The starting design is an antibody Fv that sits across several loops and helices of its target, a heme-degrading domain-containing protein from Bacillota. All structures and effects on binding described here are predicted by computation, and none has been measured.

Target sequence: MDKHQVIQDEQKVVFNEFTHELGFKIAQRIIEKVKERQLKSVGVRILFDDLLVFQYLMDGKSEDNWLKRKEKTVLDSGHSSLYVFFHQEDYKDWLNDEQYAVCGGGFPIIINDEVRGVIGVSGLKHDEDHALLTETVREFI

Starting design: VH: EVQLVESGGGLVQPGGSLRLSCAASGFILINSYMNWVRQAPGKGLEWVSWISGRKGTTYYADSVKGRFTISRDNAKNSLSLQMNSLRDEDTAVYYCARNIHTENVRTVAVWGQGTTVTVSS VL: DIQMTQSPSSVSASVGDRVTITCRASQGIDDKLAWYQQKPGKAPKFLIYAASILYSGVPSRFSGSGSGTDFTLTISSLQPEDFATYYCLQSYDDAYTFGGGTKVEIK

This is the structural model for those sequences.
């Protein structure tokens, strides 16, 4: 995963529309993939139009702090948290600040070039969180 | 501009006490893990203590546990290290340091310039 | 406590040389290893975290590798400003531990 691929993800992983039910299906599919691949337990969190739509922590996932940090990172930057990781010069103090997550796993819900919400995954290595998230969303758009 | 400035070092007798301070500017201190790290003359680096962000959990190296207390004053945006029952081996330059904290790693990143503590008869 | 054994304790090298420094942990620490550079009379400078990720502003001639117990810092072409002492740090458990340091000296 490199800087150019993350930019392509943000350009291509976009929605024509987003509903709370679609978010729930995406989250279920993420969890199914984690179980099928025998990965570490994850948490999934979805915010849309300022409403918490869904948060679920698999058994063994002990905290939700990273989901909220990834969400804030996406909202305040307008970009995925992995984009922020590759553009640290533009977000210089965020790596040191516990409010933010300068690591993959937060992704904007983009409709008509507008950030309308955030999908977050936490529990894997940061590039794996991002890859699982975007791979899964691609199945529904 | 992020800056960390230590103060309060000096000469003290064995068994004495000192309080070190670290003034932080350019960031809100409660939003970061903060550390004290020391370096004895001619020796390597030794981690002393950290304090977590908003939760305020503390942890100490065995060599200082029970004698040193890390704390912060959020109103002054400053970190402190209260050092009691000082020993000759506590002689060192003491650095205040700020962590990076990602989902996969928490480690020491931004350092002050240090303050010197000398424990000598 | 996790012990960090750093080697060599010193190395003599010339400008342009490739320099390799190693750090070994007494138990598995995943990738929770950082590298620092320190010049005499100065505070340490952060170089690498998570074993291989360069901190912002660090020159690309520095690279890190390893996971588990064995870690390496490499300077691909030594520059005059790279003569310094280098330390590794594990942050896998709550009690952080530095390696003993490696002094890189001019030959």
């Amino acid at each position: 995963m490199d800087k150019h691929q993350v930019i392509q993800d943000e350009q291509k992983v976009v929605f024509n529309e987003f509903t709370h039910e679609l978010g729930f299906k995406i989250a279920q599919r993420i969890i199914e993939k984690v179980k099928e691949r025998q990965l570490k337990s994850v948490g999934v969190r979805i915010l849309f139009d300022d409403l918490l739509v869904f948060q679920y922590l698999m058994d063994g996932k002990s905290e939700d702090n990273w989901l909220k940090r990834k969400e804030k990172t996406v909202l305040d930057s307008g970009h995925s948290s992995l984009y922020v990781f590759f553009h640290q010069e533009d977000y210089k103090d965020w790596l040191n600040d516990e409010q933010y997550a300068v690591c993959g796993g937060g992704f904007p819900i983009i409709i008509n070039d507008e950030v309308r919400g955030v999908i977050g995954v936490s529990g894997l290595k940061h590039d794996e969180d991002h890859a699982l998230l975007t791979e899964t969303v691609r199945e529904f758009i | 501009e992020v800056q960390l400035v230590e103060s309060g070092g000096g000469l003290v007798q064995p068994g004495g006490s000192l309080r070190l301070s670290c003034a932080a500017s350019g960031f809100i201190l409660i939003n970061s893990y903060m550390n004290w790290v020391r370096q004895a003359p001619g020796k390597g680096l030794e981690w002393v203590s950290w304090i977590s962000g908003r939760k305020g959990t503390t942890y100490y190296a065995d060599s200082v546990k029970g004698r040193f207390t890390i704390s912060r004053d959020n109103a002054k945006n400053s970190l402190s290290l209260q050092m009691n029952s000082l020993r000759d081996e506590d002689t060192a330059v003491y650095y205040c340091a700020r962590n990076i904290h990602t989902e996969n790693v928490r480690t020491v990143a931004v350092w002050g310039q240090g303050t010197t503590v000398t424990v000598s008869s | 406590d996790i012990q960090m054994t750093q080697s060599p304790s010193s190395v003599s090298a010339s400008v342009g040389d490739r320099v390799t420094i190693t750090c070994r942990a007494s138990q598995g620490i995943d990738d929770k290893l950082a590298w620092y550079q320190q010049k005499p009379g100065k505070a340490p400078k952060f170089l690498i975290y998570a074993a291989s990720i360069l901190y912002s502003g660090v020159p690309s001639r520095f690279s890190g590798s390893g996971s588990g117990t064995d870690f390496t810092l490499t300077i691909s072409s030594l520059q005059p400003e790279d003569f310094a002492t280098y330390y590794c740090l594990q942050s896998y458990d709550d009690a952080y531990t530095f390696g003993g340091g490696t002094k890189v000296e001019i030959k």

Binder residues are marked HC (heavy chain) or LC (light chain), unmarked residues belong to the target, and numbering is sequential along each chain. CDR-H1 and CDR-H3 meet the target segment from Asp93 to Gln99. Further along CDR-H3, HC His101 and HC Glu103 lie against Trp66 and make polar contacts with Arg69 and Lys70, respectively. The light chain reaches Phe85, Gln88, Glu89, Leu95 and Lys125.

The first variant carries HC N31Q in CDR-H1, where the asparagine rests against Gln99 and shares a main-chain hydrogen bond with Glu98. It is inferior to the starting design by the score. No reliable pose emerges, so the cost of lengthening the amide side chain cannot be traced to a particular contact.

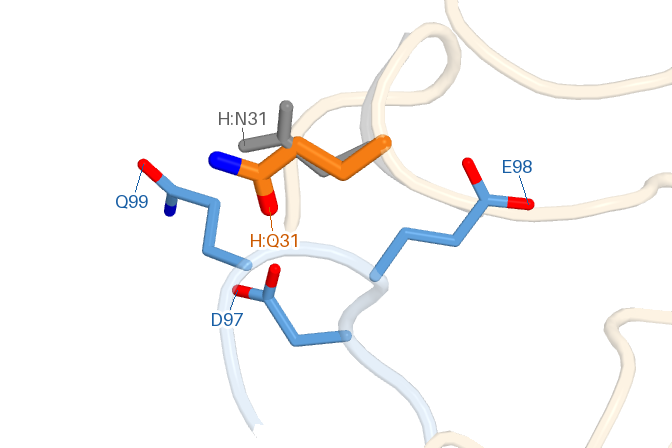
HC N31Q is laid onto the earlier design's pose beside Asp97, Glu98 and Gln99, with the old side chain gray, the new one orange and target residues blue. The close-ups each come from a single predicted structure, whose polar contacts are dashed; a bond that most other predictions lack is treated as absent in the text.

In CDR-L2, LC I53L replaces an isoleucine that lies against Phe85. The score is essentially unchanged, and the starting design is retained. Leucine keeps the Phe85 contact and also reaches His126, which suggests that either aliphatic shape serves beside this aromatic ring.

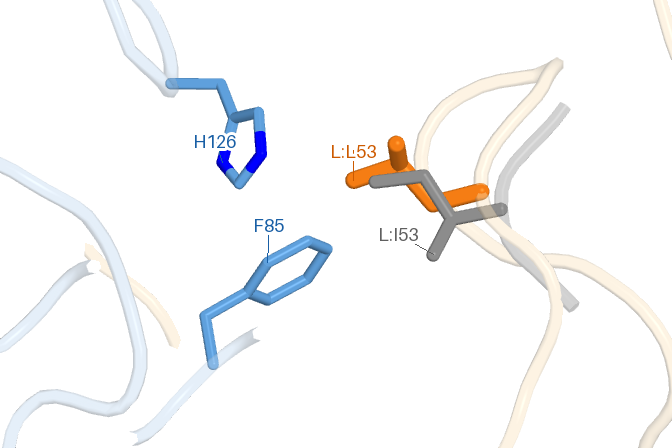
LC I53L is shown with target residues Phe85 and His126.

LC Y92E puts an acid in place of a CDR-L3 tyrosine that has no persistent contact with the target. This variant is level with the starting design by the score and is not kept. The glutamate finds no partner either, which probably explains why so different a side chain matters so little.

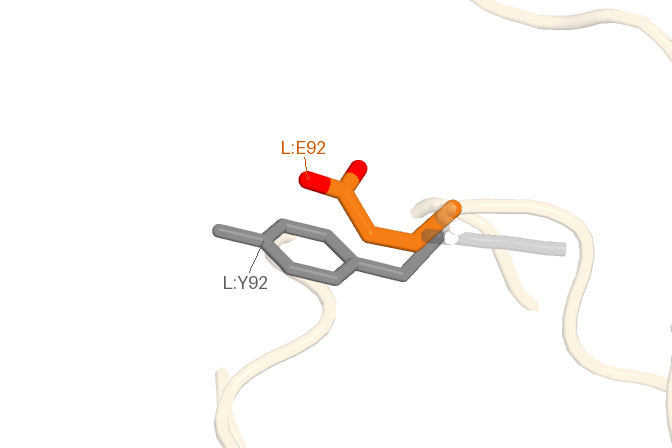
LC Y92E is shown with no target residue near enough to draw.

Two CDR-H3 substitutions come together in HC N99S and HC A109S. The asparagine hydrogen-bonds to Asn96 through its own backbone, while the alanine only grazes that residue. By the score the pair is far superior, and it becomes the best design so far. HC Ser109 now hydrogen-bonds to Asn96, whereas HC Ser99 hardly reaches it. Hydrogen bonds also appear from HC His101 to Glu98 and from LC Tyr55 to Asn96, while the main-chain bond between HC His101 and Leu95 and the salt bridge between LC Asp31 and Lys125 are lost. Small polar side chains may let the loop settle around Asn96, although neither serine can be credited alone.

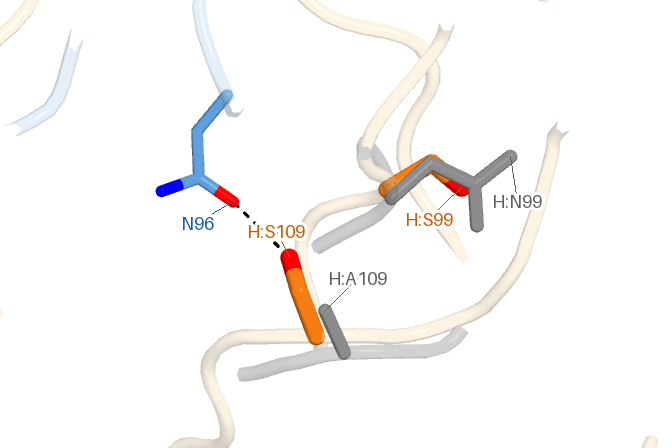
HC N99S and HC A109S are shown with target residue Asn96.

With both serines carried forward, HC S32F alters a CDR-H1 residue that hydrogen-bonds to the backbone of Asn96. The variant is far inferior by the score and cannot be placed on the target with confidence. Phenylalanine has no hydroxyl to offer, and its ring is probably too large for a position so near the target's main chain.

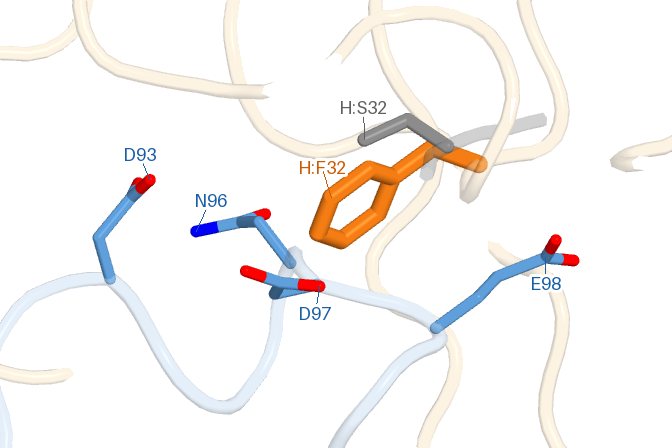
HC S32F is laid onto the earlier design's pose, with Asp93, Asn96, Asp97 and Glu98.

HC S109F exchanges the CDR-H3 serine that hydrogen-bonds to Asn96 for an aromatic residue. The score puts it far below the best design so far. Its pose is uncertain, but loss of the polar contact and crowding around Asn96 are both plausible causes.

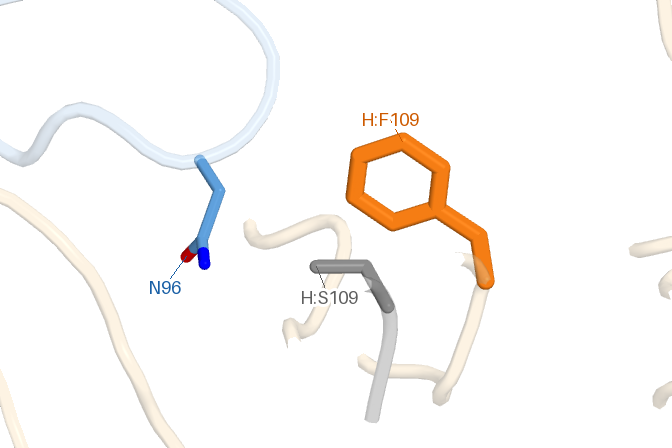
HC S109F is shown beside target residue Asn96.

The next variant combines HC N104S and HC S109T, changing CDR-H3 residues that hydrogen-bond to the His126 backbone and to Asn96, respectively. It proves far inferior by the score, with no dependable pose. Serine may be too short to reach His126, or threonine's extra methyl group may fit poorly beside Asn96; the two effects cannot be separated.

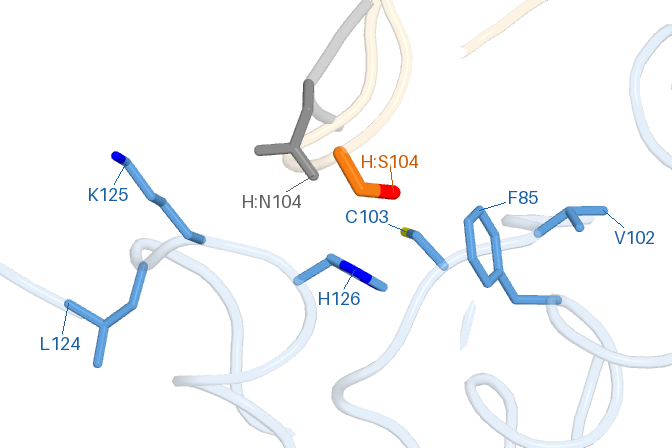
HC N104S is shown with Phe85, Val102, Cys103, Leu124, Lys125 and His126.

HC I100M replaces a CDR-H3 isoleucine in contact with Leu95 and Asn96. This variant is superior by the score and becomes the best design so far. Methionine lies against Leu95 alone, the main-chain hydrogen bond from HC His101 to Leu95 returns, and LC Tyr55 loses its bond to Asn96. A flexible, unbranched side chain may preserve the hydrophobic contact while letting the neighboring backbone approach the target more favorably.

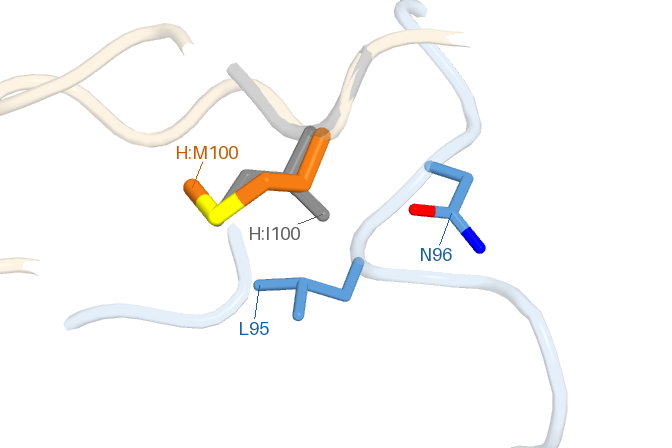
HC I100M is shown with target residues Leu95 and Asn96.

On this methionine-bearing design, HC H101F changes a histidine that lies against Trp66 and Glu98, hydrogen-bonds to Glu98, and uses its backbone to bond with Arg69 and Leu95. The result is far inferior by the score. Phenylalanine contacts Trp66, Arg69 and Glu98 and keeps the bond to Leu95, but the hydrogen bonds to Glu98 and Arg69 disappear. Between these charged residues, a ring apparently needs polar atoms as well as a flat face.

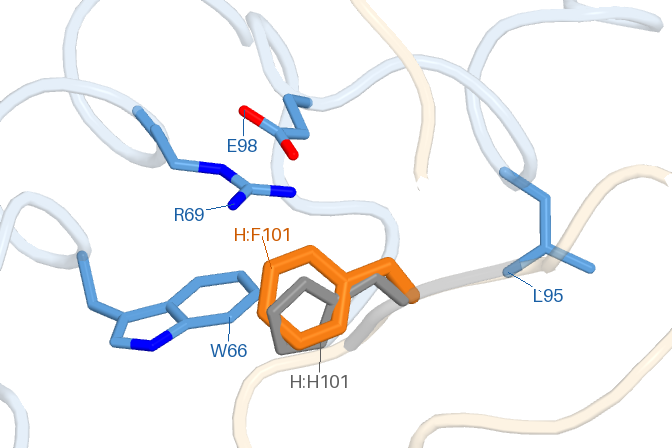
HC H101F is shown among Trp66, Arg69, Leu95 and Glu98.

HC N31R and HC N104Y are tried together. HC Asn31 contacts Gln99 and the Glu98 backbone, while HC Asn104 by now only brushes Leu124, Lys125 and His126. By the score, the combination is inferior. The arginine keeps the old contacts, reaches Asp97 and hydrogen-bonds to Gln99, and the tyrosine settles against Leu124 and Lys125, bonding to the Leu124 backbone. HC His101, however, loses both its hydrogen bond and its packing with Glu98, which may outweigh these additions.

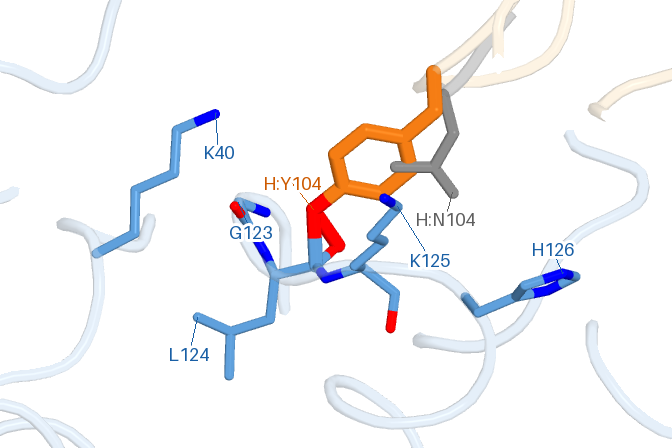
HC N104Y is shown with Lys40, Gly123, Leu124, Lys125 and His126.

Another pair, HC M100Y and HC V110H, replaces the methionine against Leu95 and a CDR-H3 valine in marginal contact with Asn96. This variant is far inferior to the best design so far by the score. No trustworthy pose is available; the rings may crowd the Leu95–Asn96 segment, but either substitution could be responsible.

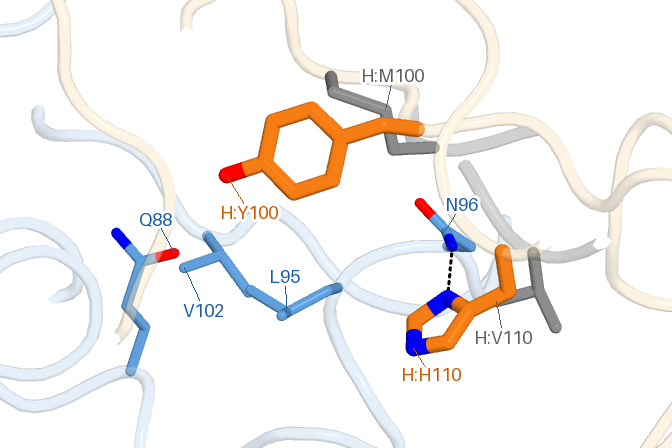
HC M100Y and HC V110H are shown with Gln88, Leu95, Asn96 and Val102.

In CDR-L1, LC D31Q neutralizes an aspartate whose salt bridge to Lys125 is present again in the best design so far. The two designs are comparable by the score, and the aspartate stays. Glutamine makes no lasting target contact, so the bridge appears to contribute little, as is common for ion pairs that compete with water.

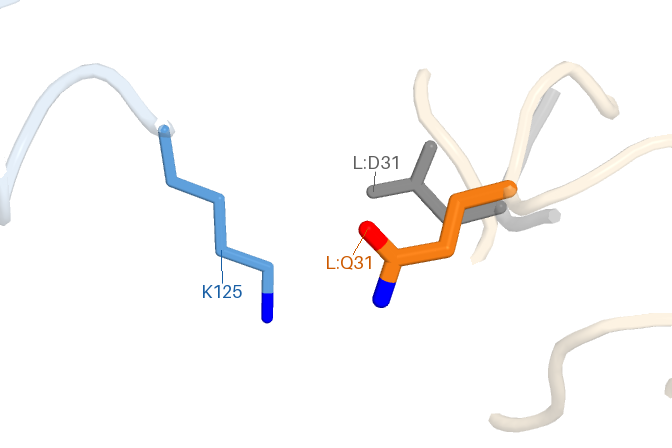
LC D31Q is shown beside target residue Lys125.

HC S99H enlarges a CDR-H3 serine that scarcely meets Asn96. The score marks the variant as far inferior. Histidine is just as marginal a partner for Asn96, but HC His101 loses its hydrogen bond and packing with Glu98. The effect is therefore probably indirect, with the larger side chain shifting the loop.

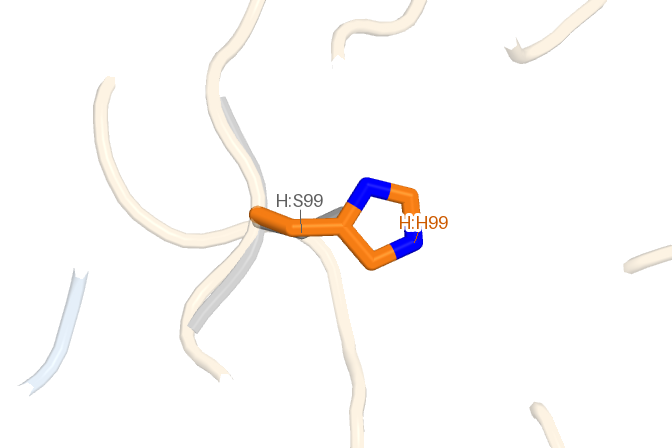
HC S99H is shown with no target residue within drawing range.

HC N31K, at the position touching Glu98 and Gln99, is paired with HC M100I, which restores isoleucine at the Leu95 contact. Together they are far inferior by the score. Both new residues keep their predecessors' contacts, yet HC His101 again parts from Glu98. The earlier comparison of isoleucine with methionine suggests that the reversion explains some of the decline, while the lysine's share is not isolated.

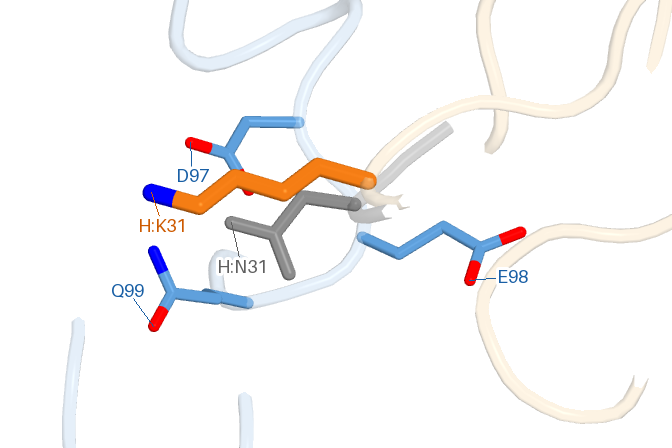
HC N31K is shown with target residues Asp97, Glu98 and Gln99.

HC R98Y replaces a CDR-H3 arginine that forms a salt bridge with Asp93, lies along Asn96 and hydrogen-bonds to its backbone. The variant is far inferior by the score, and its placement is unresolved. Tyrosine lacks the positive charge and flexible reach that probably let arginine engage both residues at once.

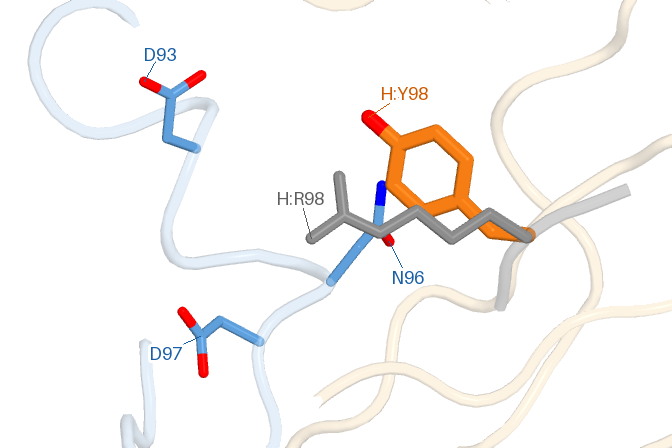
HC R98Y is shown with target residues Asp93, Asn96 and Asp97.

In CDR-H1, HC Y33R puts a positive charge where a tyrosine rests against Glu98. By the score it is far inferior to the best design so far. The arginine does form a salt bridge with Glu98, and the backbone of HC Gly53 gains a hydrogen bond to the same residue. These contacts do not explain the result, although the lost ring may have helped support the binding loops.

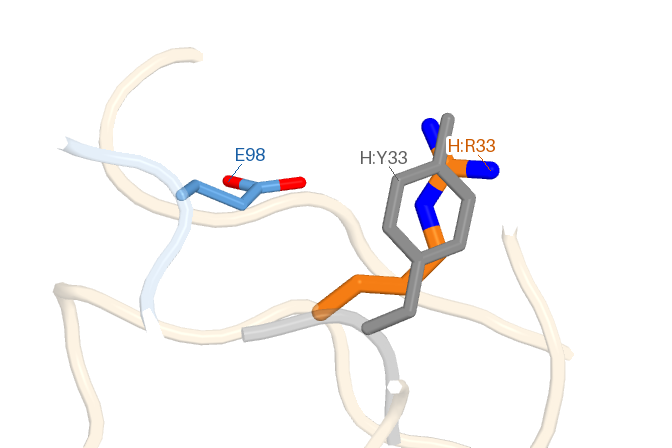
HC Y33R is shown beside target residue Glu98.

The best design overall carries HC N99S, HC I100M and HC A109S. It is far superior to the starting design by the score, and its interface is predicted with moderate confidence.

Final design: VH: EVQLVESGGGLVQPGGSLRLSCAASGFILINSYMNWVRQAPGKGLEWVSWISGRKGTTYYADSVKGRFTISRDNAKNSLSLQMNSLRDEDTAVYYCARSMHTENVRTVSVWGQGTTVTVSS VL: DIQMTQSPSSVSASVGDRVTITCRASQGIDDKLAWYQQKPGKAPKFLIYAASILYSGVPSRFSGSGSGTDFTLTISSLQPEDFATYYCLQSYDDAYTFGGGTKVEIK

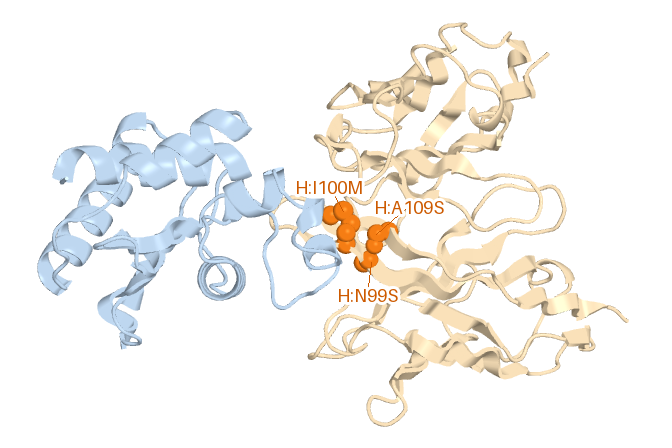
The whole final complex is shown with the target pale blue, the binder pale orange and the side chains that differ from the start as orange spheres.

Against this target, the predictions favor a binder that fits closely around the segment from Asp93 to Gln99. They prefer arginine at HC 98 to pair with Asp93, flexible and hydrophobic methionine at HC 100 against Leu95, and small polar serines at HC 32, HC 99 and HC 109 around Asn96. Glu98 is best met by the polar ring of HC His101 and the aromatic ring of HC Tyr33, with HC Asn31 alongside. HC Glu103, paired with Lys70, and LC Tyr49 and LC Tyr55, against Leu95, also carry the modelled interface, although no variant tests them.

The predictions tolerate the changes tried at LC 31, LC 53 and LC 92 without rewarding them. They disfavor bulky rings introduced around Asn96, a nonpolar ring at HC 101 and arginine at HC 33, despite its complementary charge. They also argue against changes that draw HC His101 away from Glu98, even when new contacts form elsewhere.